# Mutations at the interface of a minibinder and a pentapeptide repeat protein

The starting design is an 88-residue helical minibinder that rests its third and fourth helices against loops of a pentapeptide repeat-containing protein from Pentapetalae. All structures and binding effects described here are predicted by computation, and none has been measured.

Target sequence: MDACLIDCSFSEADLRSAHLQNADLTNANLENANLEGANLKGATLSNANLKGANLQRAYLRQVNLRETHLEGAKLDGANLNGAIR

Starting design: DKLAKKYKKLIKKAAKSDDPKAYKKVIKLIKEFLEEAFKEGIDHRKILKFLKSIQKILPKNSKDMKIARNFLAKKAVFIFNLIQAENQ

On binder helix 3, Arg45 forms a salt bridge with target Asp2, and Leu48 lies against target Leu5. Binder Lys52 hydrogen bonds to the target backbone at Cys4 and Ile6, and Gln55 does so at Ser9. Lys60, in the binder loop that follows, also bonds to target Ser9.

On helix 4, Ala73 and Ala76 meet target Phe10, Val77 meets target Leu20, and Phe80 covers target Ala3, Leu5 and Ala23. Binder Asn70 and Gln84 bond to the target backbone at Asp14 and Gln21, respectively.

Every mutation is in the binder. Each variant is built on and compared with the parent, meaning the best design up to that point.

## Contacts from target Cys8 to Asp14

The first variant changes lysine 74 to arginine on helix 4, where the lysine only grazes target Asp14. The mutation is predicted to be neutral and is not kept. Arginine makes the same marginal contact and preserves the positive charge beside the aspartate, which may explain the tolerance. The bond from binder Lys60 to target Ser9 is lost.

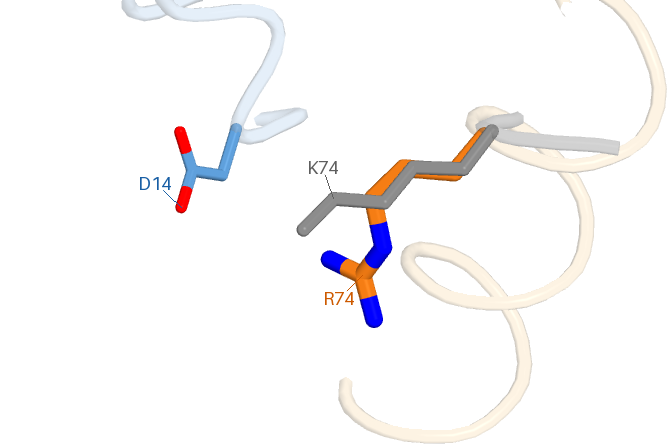
Lysine 74 to arginine near target Asp14, with the old side chain in gray, the new one in orange and the target in blue. Dashes in these pictures mark polar contacts in a single prediction; the text counts only contacts that most of the models share.

The next variant combines glutamine 55 to asparagine with alanine 76 to methionine. Both original residues touch target Phe10, and the glutamine also contacts Ser9 and bonds to its backbone. Computed binding goes up, and this variant becomes the parent. Asn55 keeps the backbone bond but leaves Phe10, while Met76 reaches both Cys8 and Phe10 on the target. The Arg45 salt bridge and Lys60 hydrogen bond disappear. A flexible nonpolar side chain plausibly fills the space beside Phe10 better than alanine, but neither mutation can be credited alone.

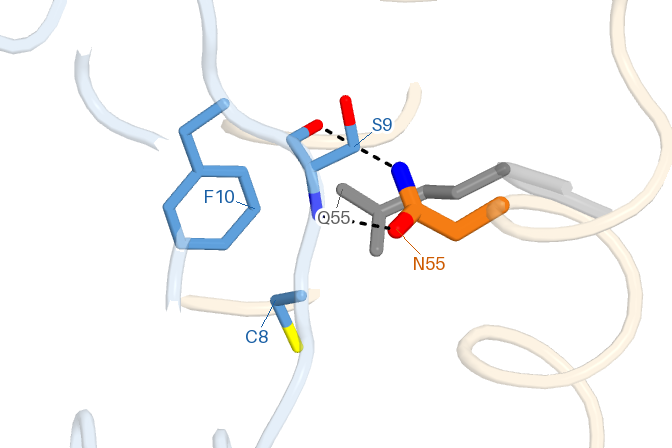
Glutamine 55 to asparagine, with target Cys8, Ser9 and Phe10.

Asparagine 55 to leucine is then paired with lysine 74 to histidine. In this parent, Asn55 bonds to the backbone of target Ser9, and Lys74 lies against target Asp14 in a salt bridge. The result is a large predicted loss. Leucine rests on Phe10 but has no polar side-chain group to offer Ser9, and histidine trades the salt bridge for a bond to the Asp14 backbone. Either change could be responsible.

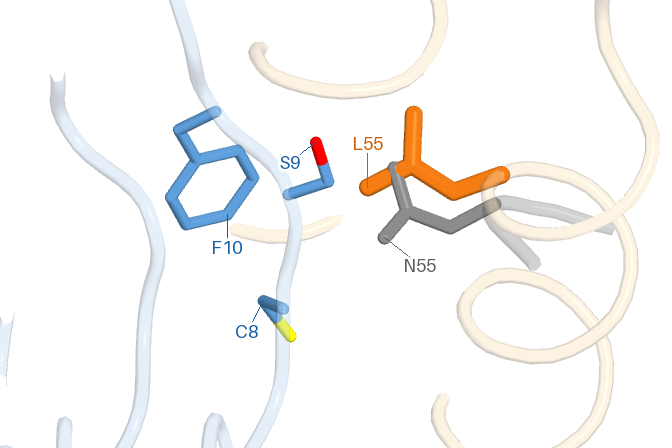
Asparagine 55 to leucine, with target Cys8, Ser9 and Phe10.

Another variant changes asparagine 70 to histidine and lysine 74 to tyrosine. Both parent residues engage target Asp14, the asparagine through its backbone and the lysine through its charge. This variant is expected to be a much weaker binder, and it has no reliably predicted placement on the target. Two rings may fit poorly around the aspartate, although their separate effects are unknown.

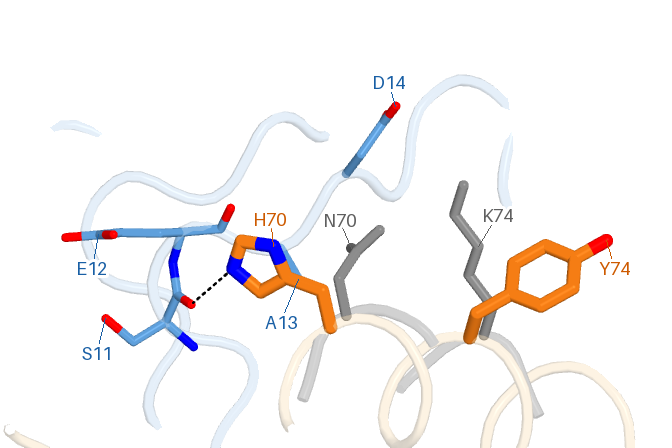
Asparagine 70 to histidine and lysine 74 to tyrosine, with target Ser11, Glu12, Ala13 and Asp14.

## The binder's amino terminus and helices 3 and 4

Aspartate 1 to serine alters the first residue of the binder, which has no consistent contact with the target. The mutation is computed to be favorable and is carried forward in the new parent. Serine makes no consistent contact either, so the interface does not explain the gain.

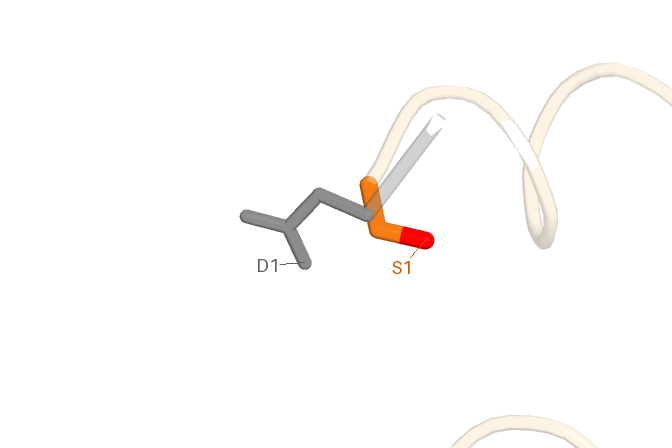
Aspartate 1 to serine, with no target residue close enough to be drawn.

Alanine 73 to valine enlarges a helix 4 residue that sits against target Phe10. Computed binding goes down. Valine touches target Ala13 and Leu15 as well as Phe10, and binder Lys74 gains a bond to the backbone of target Asp14. The added contacts do not translate into a better design, possibly because the branched side chain crowds a close fit.

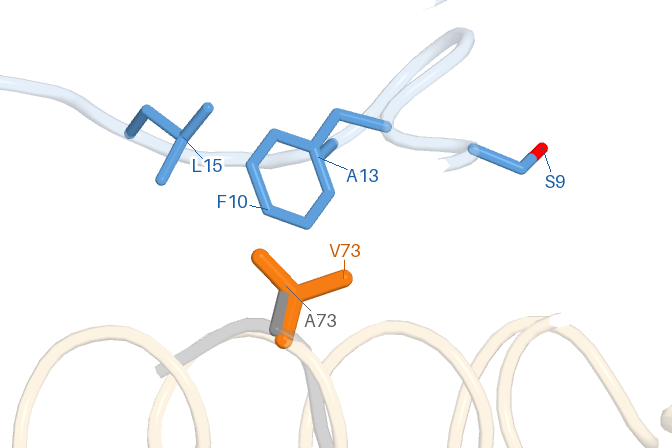
Alanine 73 to valine, with target Ser9, Phe10, Ala13 and Leu15.

Arginine 69 to glutamate reverses the charge of a helix 4 residue that brushes target Ser11. It is predicted to be deleterious, although the glutamate forms a hydrogen bond to target Ser9. Placing a negative charge near target Glu12 may cost more than that bond returns.

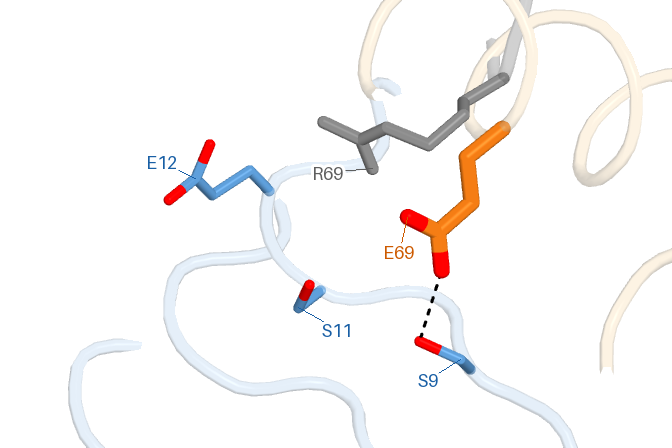
Arginine 69 to glutamate, with target Ser9, Ser11 and Glu12.

On helix 3, lysine 49 to arginine replaces a residue with no lasting target contact. Computed binding is about the same, and the parent stands. Arginine also stays unengaged, as might be expected for a conservative exchange outside the contact surface.

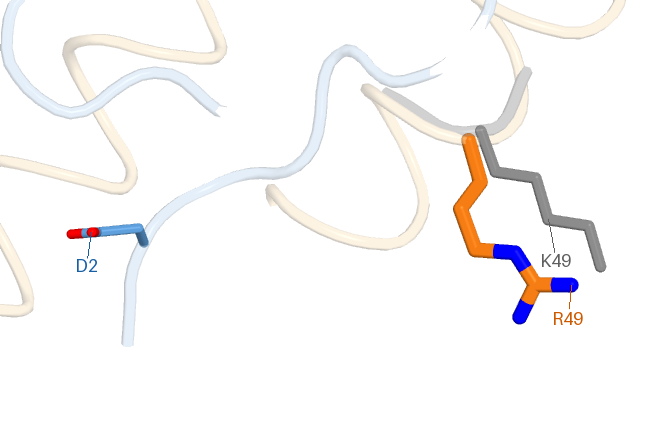
Lysine 49 to arginine, with target Asp2.

Histidine 44 to tyrosine changes another helix 3 residue that does not regularly meet the target. There is no clear predicted gain or loss, and the mutation is not adopted. Tyrosine finds no partner, and a contact between binder Ile83 and target Ala3 lapses with little apparent effect.

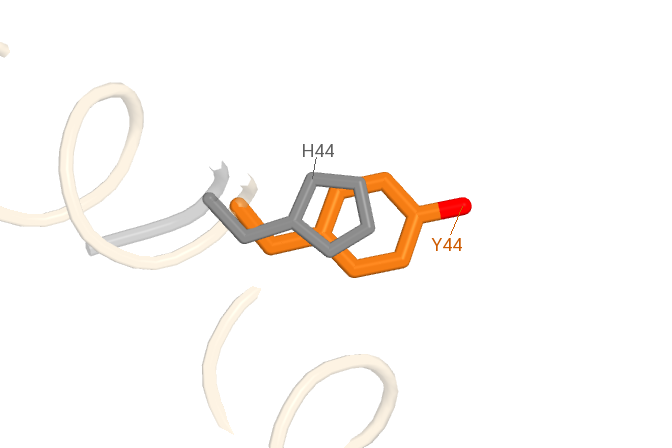
Histidine 44 to tyrosine, with no target residue near enough to show.

## The surface around target Phe10 and Leu20

Asparagine 55 to glycine removes the side chain that lies against target Ser9 and bonds to its backbone. This is computed to be unfavorable. Glycine scarcely reaches Ser9, and a new contact between binder Lys52 and target Leu5 does not compensate. The missing hydrogen bond is a likely cause, and glycine may also destabilize the helix.

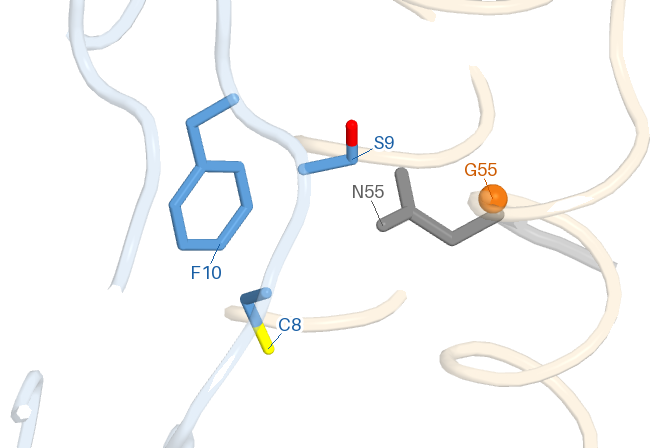
Asparagine 55 to glycine, with target Cys8, Ser9 and Phe10.

Alanine 73 to leucine returns to the methyl group resting on target Phe10. Computed binding drops sharply, and the arrangement of the complex becomes uncertain. Together with the valine result, this suggests that the site has little room beyond alanine, even for a nonpolar group.

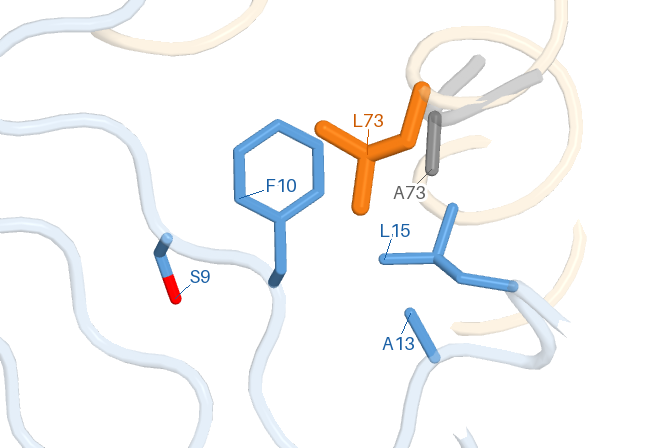
Alanine 73 to leucine, with target Ser9, Phe10, Ala13 and Leu15.

Lysine 74 to phenylalanine replaces a residue that, in the model of the current parent, only lightly touches target Asp14. The variant is expected to be a far weaker binder. Phenylalanine holds no steady contact with the target. Because arginine is tolerated and every variant with a ring here fares poorly, the position appears to favor a flexible positive side chain near the aspartate.

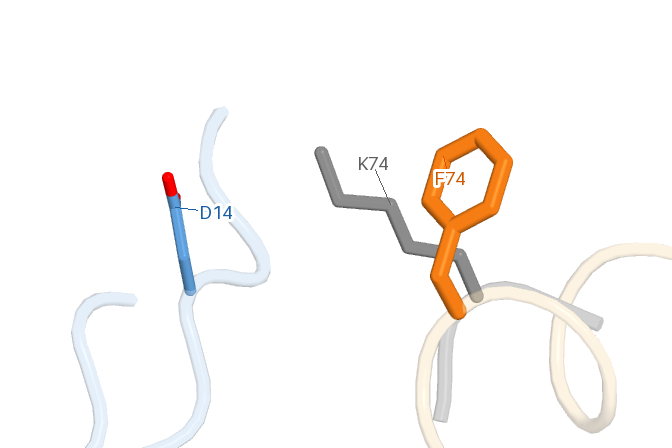
Lysine 74 to phenylalanine, with target Asp14.

Lysine 49 to arginine is next combined with asparagine 55 to alanine. The lysine has no regular partner, while the asparagine bonds to the backbone of target Ser9. The pair gives a predicted loss. Arg49 remains unengaged, Ala55 hardly meets Ser9, and binder Met76 loses target Cys8. Elsewhere, Arg69 gains a salt bridge with target Glu12 and Lys74 a backbone bond at target Asp14. Since the arginine mutation is neutral alone, the loss probably comes from removing the asparagine.

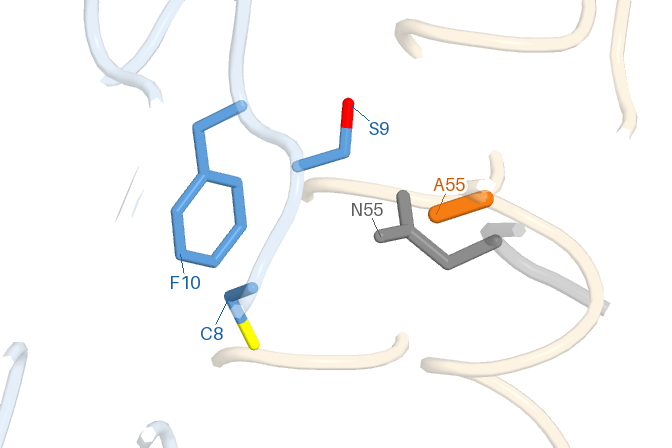
Asparagine 55 to alanine, with target Cys8, Ser9 and Phe10.

Methionine 76 to tyrosine changes the residue lying across target Cys8 and Phe10. It is predicted to be strongly deleterious, and no dependable binding arrangement emerges. A rigid ring with a polar tip may be unable to fit the space that methionine bends into.

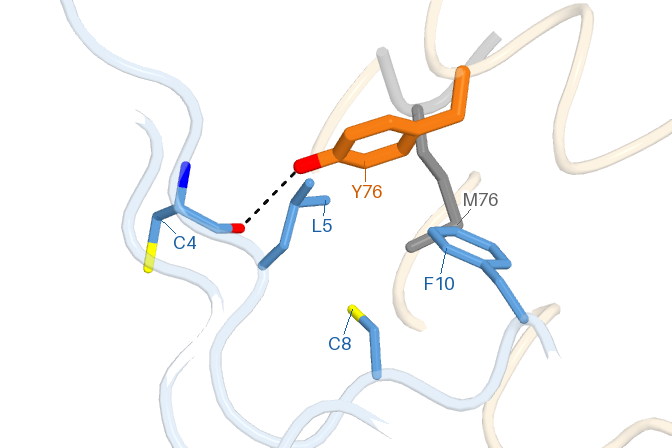
Methionine 76 to tyrosine, with target Cys4, Leu5, Cys8 and Phe10.

Valine 77 to aspartate alters the helix 4 residue that rests on target Leu20. Computed binding goes down steeply, and the binder cannot be placed with confidence. A carboxylate against leucine would give up water without gaining a polar partner, which is a likely reason.

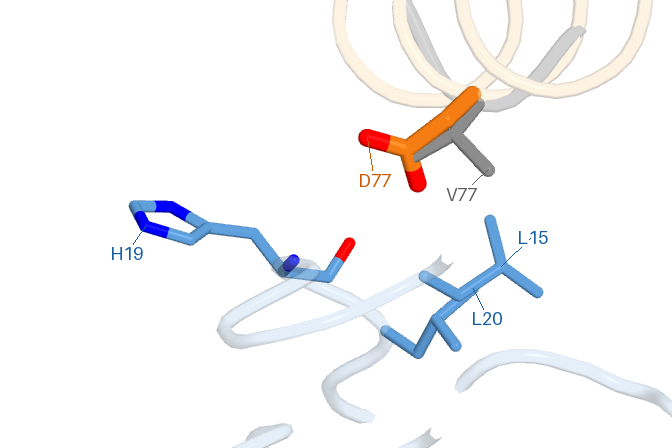
Valine 77 to aspartate, laid onto the parent's pose, with target Leu15, His19 and Leu20.

## The target's first residues, Ser9 and Phe10

Arginine 45 to isoleucine replaces a helix 3 residue that now makes only glancing contact with target Asp2. The change is predicted to be neutral and is not retained. Isoleucine has no stable contact, which suggests that the arginine contributes little in this parent.

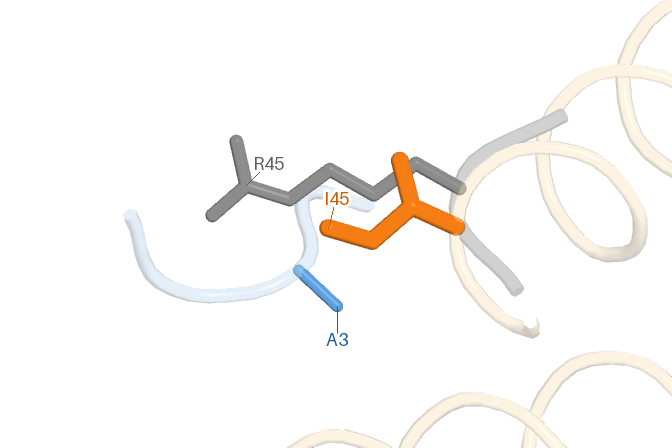
Arginine 45 to isoleucine, with target Ala3.

Leucine 48 to tyrosine changes the helix 3 residue nestled against target Ala3 and Leu5. A large predicted loss follows. Tyrosine keeps both contacts, adds target Cys4 and bonds to its backbone, so the contacts alone do not account for the result. The larger ring may strain the fit of the helix.

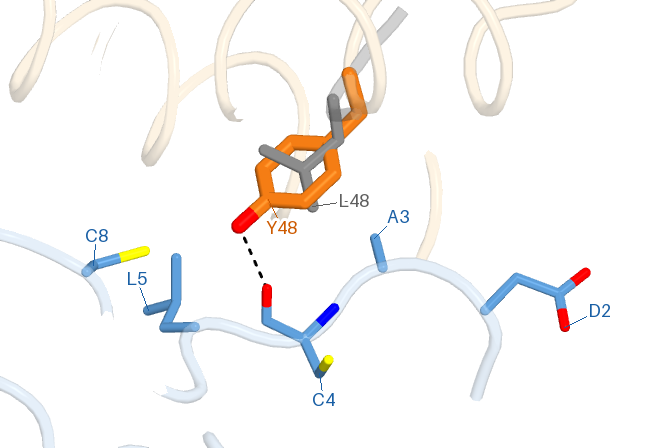
Leucine 48 to tyrosine, with target Asp2, Ala3, Cys4, Leu5 and Cys8.

Lysine 60 to glutamate reverses a charge in the loop between helices 3 and 4, where the lysine no longer has a consistent target contact. The mutation is predicted to be beneficial, and the variant becomes the parent. Glutamate hydrogen bonds to target Ser9, so the gain may come from giving an idle position a partner. Glu69 also reaches Ser9 but has the opposite outcome, which suggests that the placement of the charge matters.

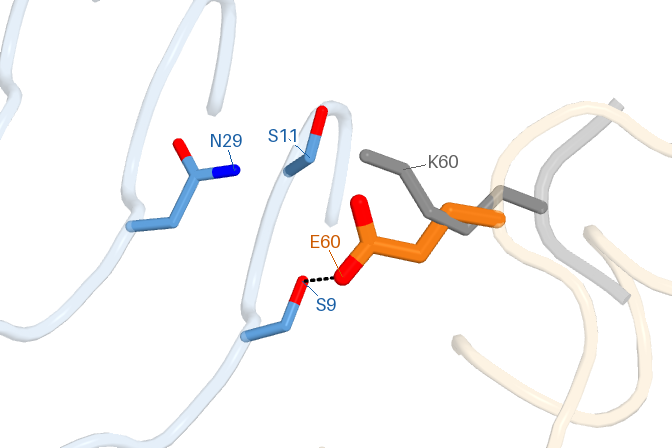
Lysine 60 to glutamate, with target Ser9, Ser11 and Asn29.

Alanine 73 to aspartate introduces a charge at the contact with target Phe10. This is computed to be highly unfavorable, and the model gives no trustworthy position for the binder. Aspartate is larger than alanine and poorly suited to burial against an aromatic ring, so both size and charge may contribute.

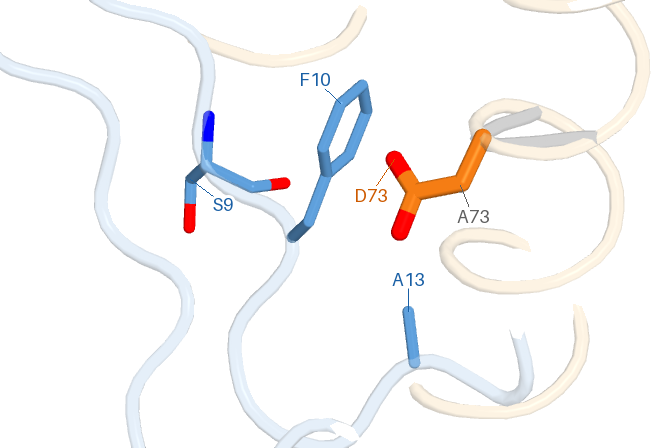
Alanine 73 to aspartate, laid onto the parent's pose, with target Ser9, Phe10 and Ala13.

## The resulting design

The best design carries aspartate 1 to serine, glutamine 55 to asparagine, lysine 60 to glutamate and alanine 76 to methionine. It is expected to be a much stronger binder than the starting design, and its interface is predicted with confidence.

Final design: SKLAKKYKKLIKKAAKSDDPKAYKKVIKLIKEFLEEAFKEGIDHRKILKFLKSINKILPENSKDMKIARNFLAKKMVFIFNLIQAENQ

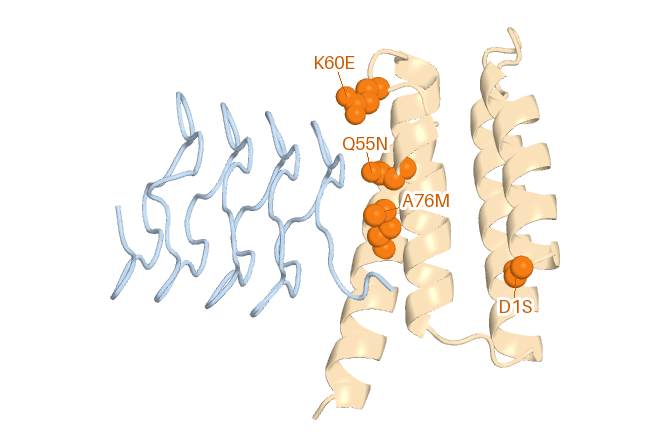
The final complex, with the target in pale blue, the binder in pale orange and the side chains that differ from the start as orange spheres.

## What the target wants from a binder

The predictions favor a closely fitted nonpolar center. Binder Leu48 meets target Leu5, Ala73 meets Phe10, and Val77 meets Leu20. Met76 spans target Leu5, Cys8 and Phe10, while Phe80 covers Leu5 and Ala23 and Ile83 touches Ala3. Position 73 does best as alanine, and positions 48 and 76 prefer leucine and methionine to tyrosine.

Around this center, the models favor polar side chains that reach the target's backbone and exposed polar groups. Asn55 and Glu60 bond to target Ser9, and Lys74 pairs with target Asp14, where arginine also appears acceptable. Lys52 bonds to the target backbone at Cys4 and Ile6, Asn70 at Asp14 and Asn81 at His19, and Lys66 pairs with target Glu12, although none of these is varied alone. Positions 44, 45 and 49 tolerate the mutations tried.

The predictions argue against added bulk at 48 and 73, tyrosine at 76, an acid at 69, 73 or 77, a ring at 74, and removal of the amide at 55. For this target, fit and chemical match appear to matter more than additional contacts.